Biochemist: The target is a DUF3301 domain-containing protein from Methylomicrobium: MPTDIVLIALLVAAYLYWRHAQQIKEAALAATRRQCRLCEVQMLDDYVALSRCGLERDKAGKLRILRRFTFEFSATGEDRCQGVCLMRGTEVAAIEMPAYRFPQNPTPPAFSAEDLPGS

The starting design is an 88-residue minibinder: QIELVIKTVILFFSFDRYEDRVKRRYIRAYRRALERYRRRRHGARALRRARRRYRRYSARVRRRLRRLRYRLIELFLRTLIILIRRSA

Computed backbone of the complex, before any changes:
């Protein structure tokens, strides 16, 4: 009986984690698609891959999870460039593309603009 | 029982890697096919045909991954129901 309760809690926790991670991945994909349309480039893979995950603390002391996604796009139809989408929780913190940003070291500070959530 | 729960949890944590692997396989196959077309210089009609084939492959991959996601949710629900009934 206690074992069954622990197993149920574990199963529900795993599902909630997966659901939340999937929602964030979909938001990153949507934001990346939008950015590629605005820059008139073609997104090659139609997916983003989680490359890094970290924690940061905002000004209110609330912990936020940073997720770094990578994607590939084409500017001319014959090249392949790699971009980065940084998600702060459920919000897009930054999208970096080599054709429009020259830093190839995608280790932005916790706040790439203004040190404020929602930038 | 316990084994089923463990398998389901492992699937939730490994789904993202499996998704990436499947998509990379299809993308690599398409890139090889496109390079073969470019080398042979079959013209604009052939290139449009190759691009349409890639879009069909991408759609097929998306449908397969959606079905897998649905199966994972179904497995989760069945396992949860079994555990709830046994805890009564």
């Amino acid at each position: 009986m206690p074992t069954d309760i622990v197993l149920i809690a574990l199963l529900v926790a795993a599902y909630l984690y997966w659901r939340h991670a999937q929602q964030i991945k979909e938001a990153a994909l949507a934001a990346t698609r939008r950015q590629c349309r605005l820059c008139e480039v073609q997104m090659l893979d139609d997916y983003v891959a989680l490359s890094r995950c970290g924690l940061e603390r905002d000004k209110a002391g609330k912990l936020r999870i940073l997720r770094r996604f990578t994607f590939e796009f084409s500017a001319t139809g014959e090249d392949r460039c790699q971009g980065v989408c940084l998600m702060r929780g459920t919000e897009v913190a930054a999208i970096e593309m080599p054709a429009y940003r020259f830093p190839q070291n995608p280790t932005p500070p916790a706040f790439s603009a203004e040190d404020l959530p929602g930038s | 029982q316990i084994e089923l729960v463990i398998k389901t949890v492992i699937l939730f944590f490994s789904f993202d890697r499996y998704e990436d692997r499947v998509k990379r396989r299809y993308i690599r196959a398409y890139r090889r096919a496109l390079e073969r077309y470019r080398r042979r210089r079959h013209g604009a009609r052939a290139l449009r045909r190759a691009r349409r084939r890639y879009r069909r492959y991408s759609a097929r991959v998306r449908r397969r991954l959606r079905r897998l996601r649905y199966r994972l949710i179904e497995l989760f629900l069945r396992t949860l129901i079994i555990l709830i009934r046994r805890s009564a």

Where do they meet?

Structural biologist: Every structure and effect here comes from a prediction model, with no binding measured. The binder's two helices lie against a target helix bearing Leu7, Leu11, Ala14, Tyr15 and Trp18. Beyond this hydrophobic stretch, the target offers a more polar surface, including Lys25, a loop with Asp45 and Tyr47, and Glu72 and Arg80.

Biochemist: What happens to the binder with tryptophan in place of Phe12 and glutamine in place of Ile73?

Structural biologist: Predicted binding is far weaker. In the parent, meaning the best design so far, Phe12 on the first helix nestles against the target's Ala14, Tyr15 and Trp18, while Ile73 on the second also meets Trp18. The mutant cannot be placed reliably, so crowding by the larger ring is only a guess.

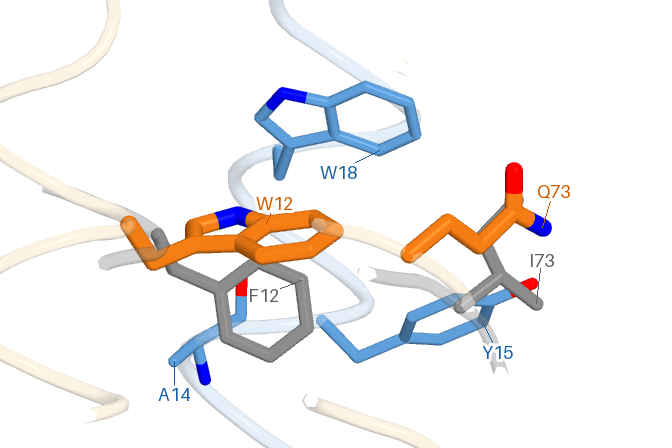
Tryptophan in place of Phe12 and glutamine in place of Ile73, with old side chains gray, new ones orange, and target Ala14, Tyr15 and Trp18 blue. Only one of the repeated predictions is pictured each time, with dashes for its possible hydrogen bonds; the discussion ignores those that don't recur across predictions.

Biochemist: And tyrosine in place of Ile2, with isoleucine in place of Phe12?

Structural biologist: That mutant ranks lower. Ile2 only grazes the target's Leu7, whereas Phe12 is well packed, and a branched side chain may replace its flat ring poorly. Again the pose is too uncertain to show new contacts.

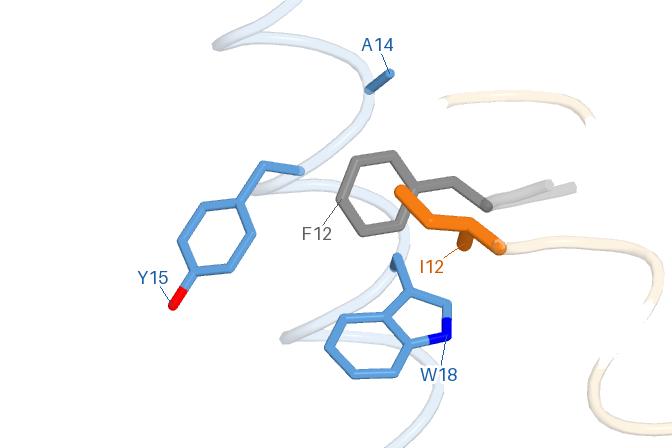
Isoleucine in place of Phe12, laid onto the parent's pose beside target Ala14, Tyr15 and Trp18.

Biochemist: What about asparagine in place of Asp20 and tyrosine in place of Lys23?

Structural biologist: Computed binding goes up sharply, and this mutant becomes the parent. Both positions are on the first helix. Asp20 forms a salt bridge with target Lys25; asparagine instead hydrogen-bonds to the target's Tyr47 and Leu50 backbone and rests against Ala49. Tyr23 keeps lysine's packing against target Tyr47 and adds packing and a hydrogen bond with Asp45. Neutral hydrogen-bonding groups seem to suit this patch, though the credit cannot be divided.

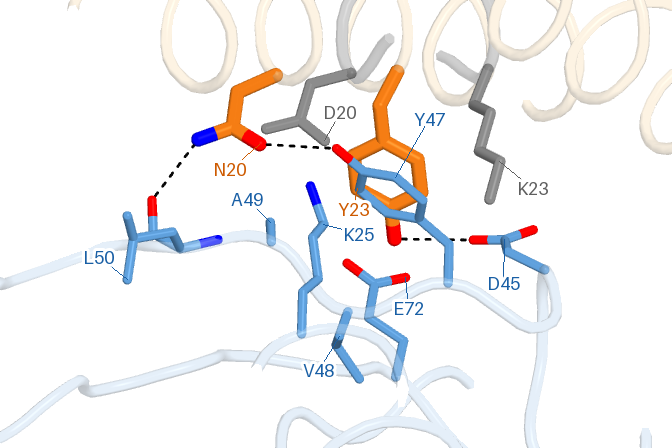
Asparagine in place of Asp20 and tyrosine in place of Lys23, with target Lys25, Asp45, Tyr47, Ala49 and Leu50.

Biochemist: How about tyrosine in place of Arg62 and glutamate in place of Ile73?

Structural biologist: The predicted effect is positive, so both second-helix substitutions join the parent. Their own contacts hardly explain it: position 62 still hydrogen-bonds to the target's Asp45 backbone, and position 73 still leans on Trp18. Elsewhere, binder Arg31 and Arg32 gain salt bridges to target Asp45 and Glu72, respectively, so the benefit may be indirect.

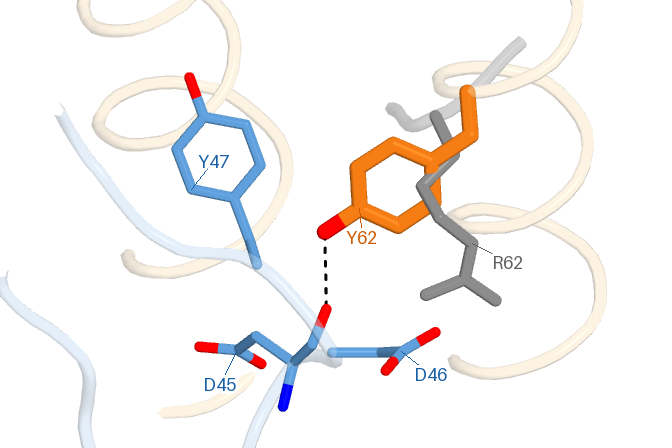
Tyrosine in place of Arg62, near target Asp45, Asp46 and Tyr47.

Biochemist: What comes of methionine in place of Phe12 and glutamine in place of Arg69?

Structural biologist: By the model, this mutant is much less likely to bind. Methionine reaches the same target residues as phenylalanine, perhaps without the fit of a rigid ring. On the second helix, Arg69 lies against target Trp18 and Gln22; glutamine retains the former contact and hydrogen-bonds to the latter. Either substitution could be responsible.

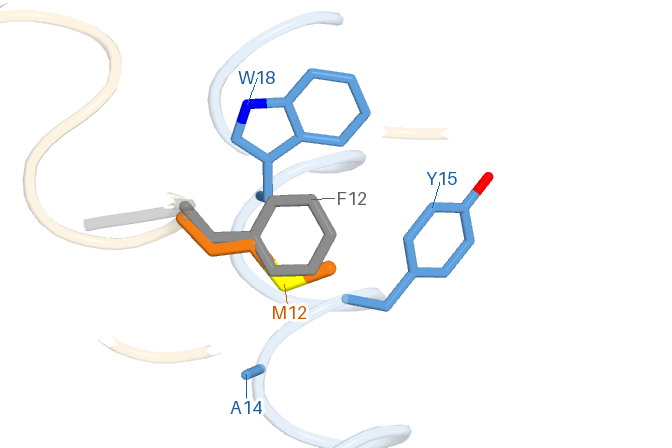
Methionine in place of Phe12, with the parent laid onto the new pose by target Ala14, Tyr15 and Trp18.

Biochemist: Suppose glutamine in place of Arg69 comes with leucine in place of Ile6?

Structural biologist: It ranks far lower. Ile6 has no stable target contact, and leucine merely brushes target Leu10. Gln69 again hydrogen-bonds to target Gln22, while binder Arg31 loses its salt bridge. With position 6 so peripheral, suspicion falls on replacing Arg69.

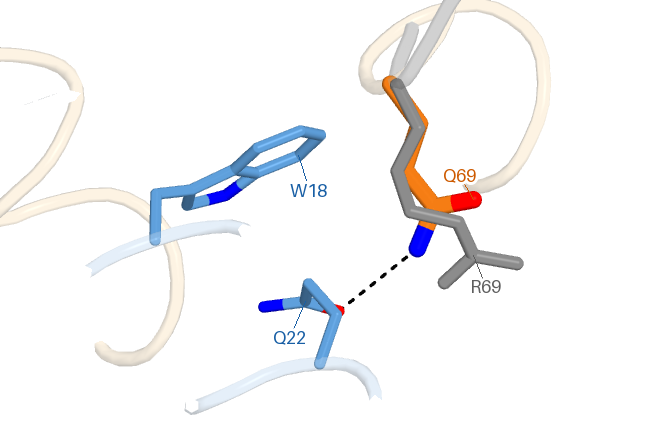
Glutamine in place of Arg69, with the parent laid onto the new pose by target Trp18 and Gln22.

Biochemist: And methionine in place of Phe12 alongside glutamine in place of Asp16?

Structural biologist: The predicted effect is strongly negative. Met12 again keeps the ring's neighbours. Asp16, a helical turn along, pairs with the charge of target Lys25; glutamine trades that for packing there and hydrogen bonds to the target's Gln22 and Ala21 backbone. These apparently cannot offset losing both ring and charge.

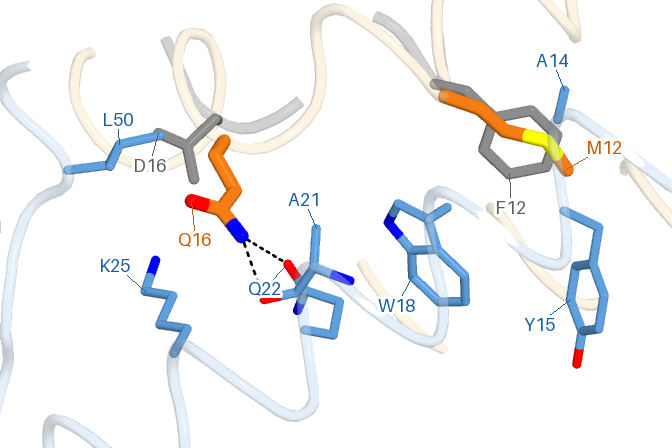
Methionine in place of Phe12 and glutamine in place of Asp16, with the parent overlaid, near target Trp18, Ala21, Gln22 and Lys25.

Biochemist: What if methionine in place of Phe12 accompanies tryptophan in place of Phe15?

Structural biologist: Computed binding goes down. Position 12 keeps its partners, but where Phe15 touches target Trp18 and Gln22, tryptophan holds only Trp18. The drop is smaller than in the other methionine mutants, possibly helped by new contacts with the target's Gly77 and Arg80.

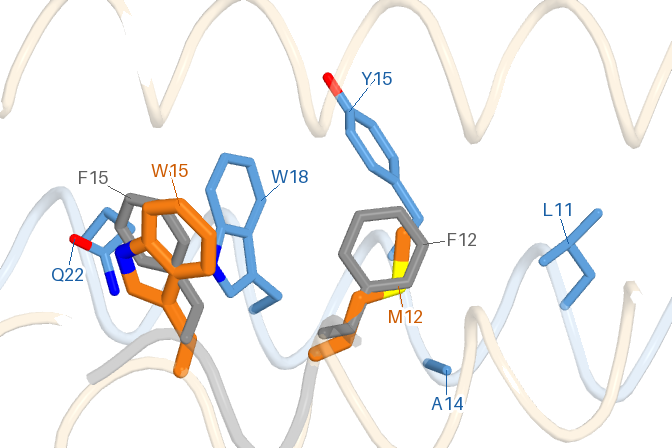
Methionine in place of Phe12 and tryptophan in place of Phe15, with target Ala14, Tyr15, Trp18 and Gln22.

Biochemist: How does leucine in place of Ile2 fare with glutamine in place of Glu35?

Structural biologist: Predicted binding is weaker. At the binder's tip, either side chain sits against target Leu7. Much farther along that helix, Glu35 forms a salt bridge with target Arg80, while neutral glutamine finds no lasting partner. The missing charge pair is a plausible cause.

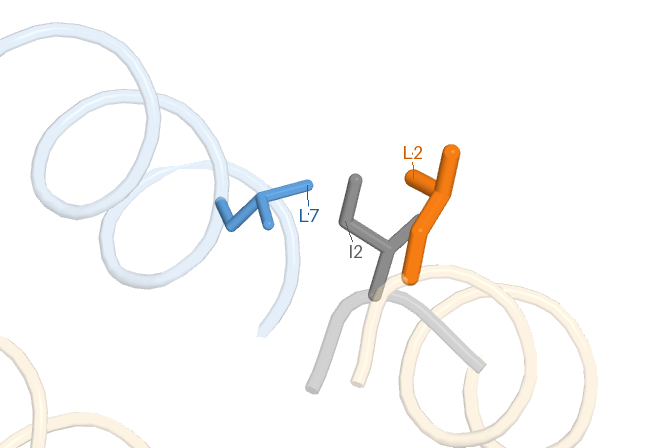
Leucine in place of Ile2, beside target Leu7.

Biochemist: What about phenylalanine in place of Arg69 and isoleucine in place of Arg86?

Structural biologist: This mutant ranks far below the parent. Phe69 still meets target Trp18 and Gln22, and position 86 only skims target Asp4 either way, so the local contacts leave the drop unexplained. An aromatic ring beside tryptophan is evidently no guarantee of improvement.

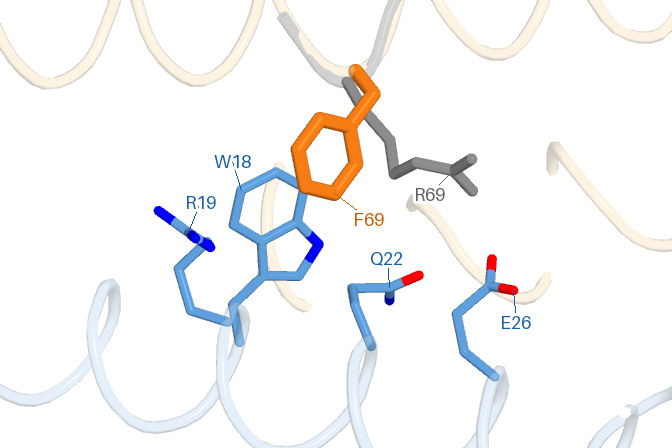
Phenylalanine in place of Arg69, among target Trp18, Arg19, Gln22 and Glu26.

Biochemist: And leucine in place of Phe12, with threonine in place of Asn20?

Structural biologist: Computed binding falls steeply. Leucine keeps phenylalanine's neighbours, but threonine retains only the contact with target Ala49, losing the hydrogen bonds to Tyr47 and Leu50. The binder also shifts, and its Arg31 and Arg32 salt bridges disappear. Threonine may be too short to replace the amide.

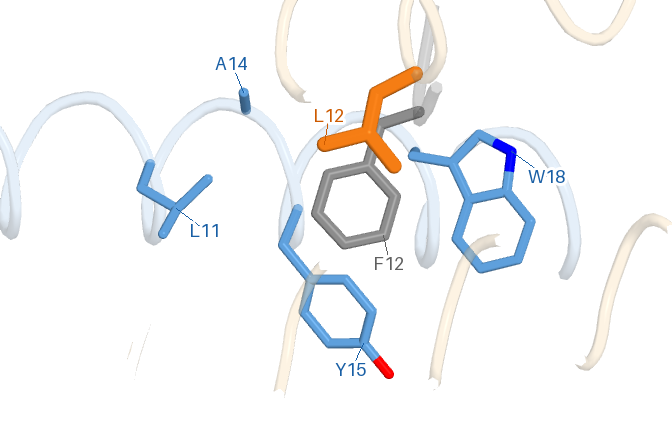
Leucine in place of Phe12, with target Leu11, Ala14, Tyr15 and Trp18.

Biochemist: What follows from asparagine in place of Tyr62 and glycine in place of Arg69?

Structural biologist: The model makes it less likely to bind. Asn62 preserves the hydrogen bond to the target's Asp45 backbone, but glycine leaves target Trp18 scarcely touched, and the pose moves. Glycine can also loosen a helix. Still, the penalty is smaller than in the Gln69 or Phe69 mutants, so lost packing cannot explain that whole series.

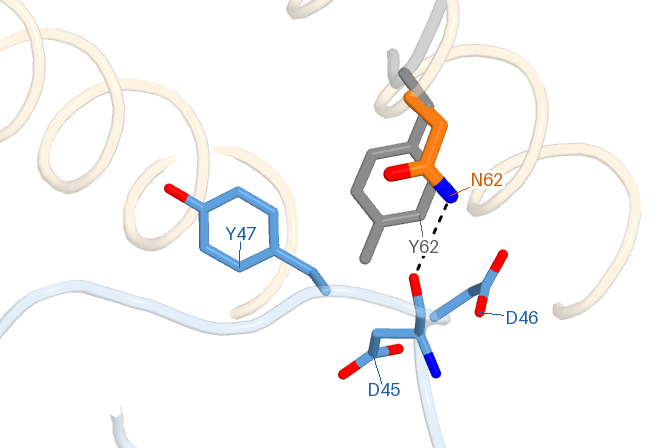
Asparagine in place of Tyr62, with the parent laid onto the new pose by target Asp45, Asp46 and Tyr47.

Biochemist: How about serine in place of Phe76 and valine in place of Ile84?

Structural biologist: Predicted binding is much weaker. Phe76, on the second helix, covers target Leu11, Val12 and Tyr15, a surface that small, polar serine hardly reaches. Position 84 stays at the fringe of target Ile8, so the lost ring probably matters more.

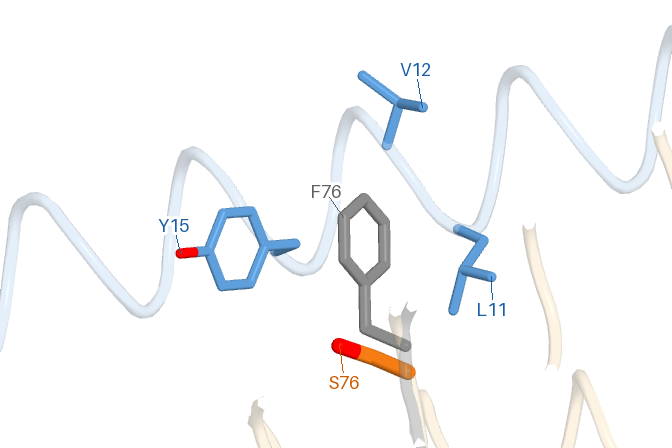
Serine in place of Phe76, facing target Leu11, Val12 and Tyr15.

Biochemist: And valine in place of Phe13 with tyrosine in place of Arg31?

Structural biologist: The predicted effect is negative. Phe13 rests on target Ala14 and Tyr17, while valine just grazes Tyr17. Arg31 contacts target Leu44 and forms a salt bridge with Asp45; tyrosine lies against target Arg80 instead, and binder Arg32 and Glu35 lose their salt bridges. Both packing and charge pairing may contribute.

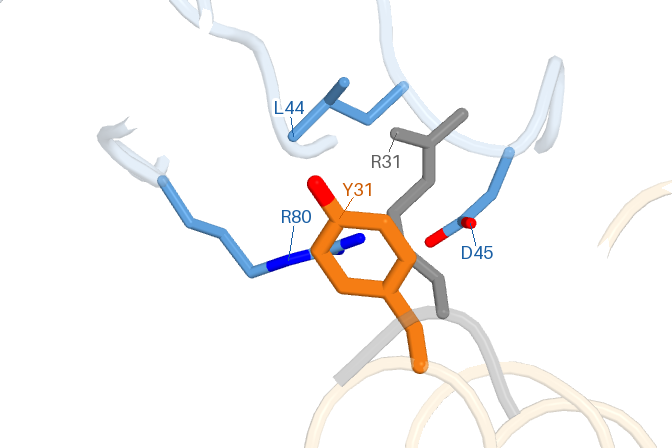
Tyrosine in place of Arg31, with target Leu44, Asp45 and Arg80.

Biochemist: What does glutamine in place of Phe12 do with threonine in place of Asn20?

Structural biologist: The mutant is far less likely to bind, by the model. Gln12 keeps target Trp18 but loses Ala14 and Tyr15, and Thr20 exchanges asparagine's hydrogen bonds for a faint touch on target Leu50. The hydrophobic and polar patches appear to suffer together.

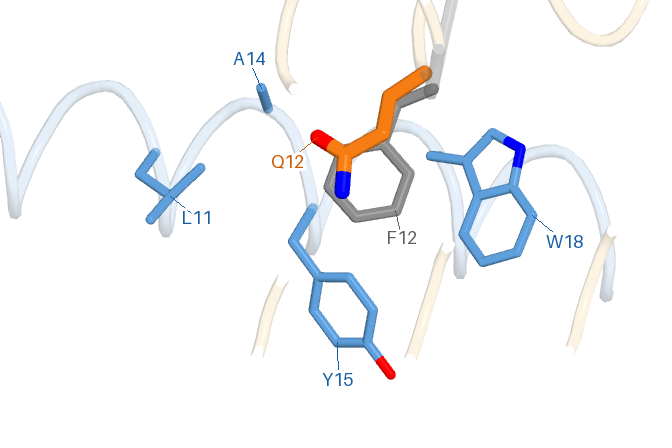
Glutamine in place of Phe12, near target Leu11, Ala14, Tyr15 and Trp18.

Biochemist: What about leucine in place of Tyr23 and histidine in place of Ile27?

Structural biologist: It ranks lower. Leucine, lacking ring and hydroxyl, gives up tyrosine's hold on target Asp45 and Tyr47 and only brushes Ala49. Position 27 leaves target Asp45 to hydrogen-bond with Glu72, which seems a poor exchange for that grip on the loop.

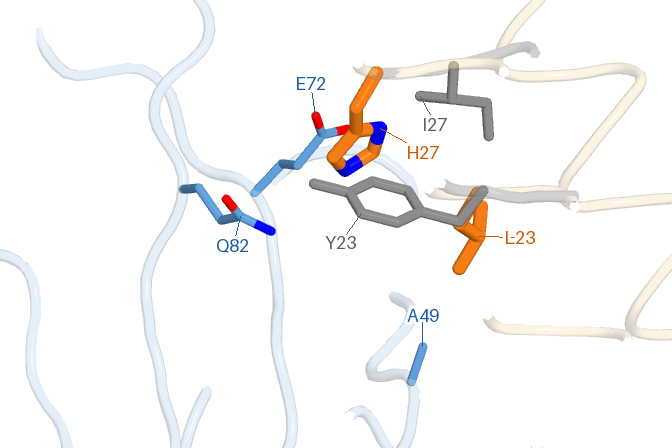
Leucine in place of Tyr23 and histidine in place of Ile27, with the parent overlaid, near target Ala49, Glu72 and Gln82.

Biochemist: And tyrosine in place of Val5, with lysine in place of Arg38?

Structural biologist: Computed binding goes down. Tyr5 keeps valine's contact with target Leu7, hydrogen-bonds to its backbone and reaches Leu11. Lysine, however, loses Arg38's salt bridge with target Glu78 despite carrying the same charge. Arginine's reach may matter, or the bulky tyrosine may unsettle the helix's placement.

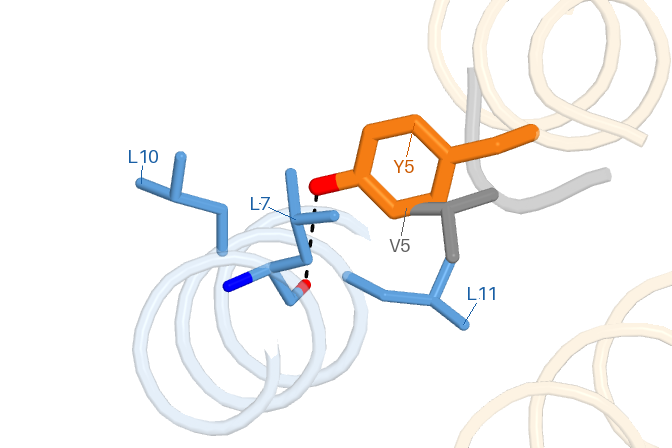
Tyrosine in place of Val5, beside target Leu7, Leu10 and Leu11.

Biochemist: Which design ranks highest overall?

Structural biologist: The one with asparagine in place of Asp20, tyrosine in place of both Lys23 and Arg62, and glutamate in place of Ile73. Its modelled interface is confident, and its predicted binding is far stronger than the starting design's. Its sequence is: QIELVIKTVILFFSFDRYENRVYRRYIRAYRRALERYRRRRHGARALRRARRRYRRYSARVYRRLRRLRYRLEELFLRTLIILIRRSA

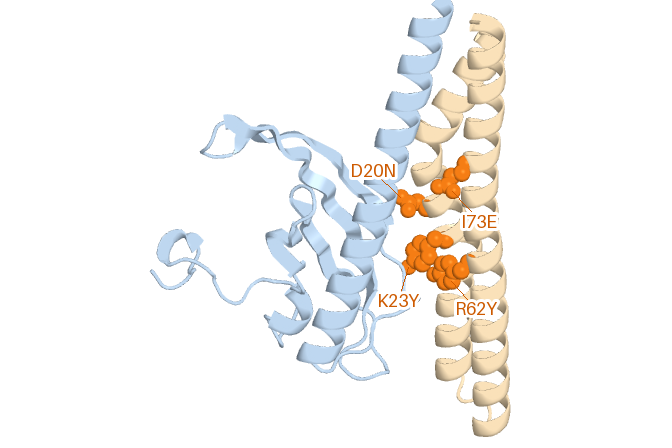
The final complex, with the target pale blue, the binder pale orange and side chains that differ from the start as orange spheres.

Biochemist: So what does this target want from a binder?

Structural biologist: Because the substitutions come in pairs, individual preferences are inferences. Along the target helix, the predictions favor hydrophobic cover, with phenylalanine at binder positions 12, 13, 15 and 76, plus the binder's Arg69 against target Trp18 and Gln22. Around the target's Asp45 to Leu50, they favor an amide at binder position 20 and an aromatic hydrogen-bond donor at 23, supported by Tyr62 together with Glu73 near target Trp18. They also favor matched charges: binder Asp16, Arg31, Arg32, Glu35 and Arg38 opposite target Lys25, Asp45, Glu72, Arg80 and Glu78, respectively. They weigh against replacing the binder's Phe12 or Arg69 even when contacts seem preserved, shrinking its interface rings, shortening Asn20, or giving up those salt bridges.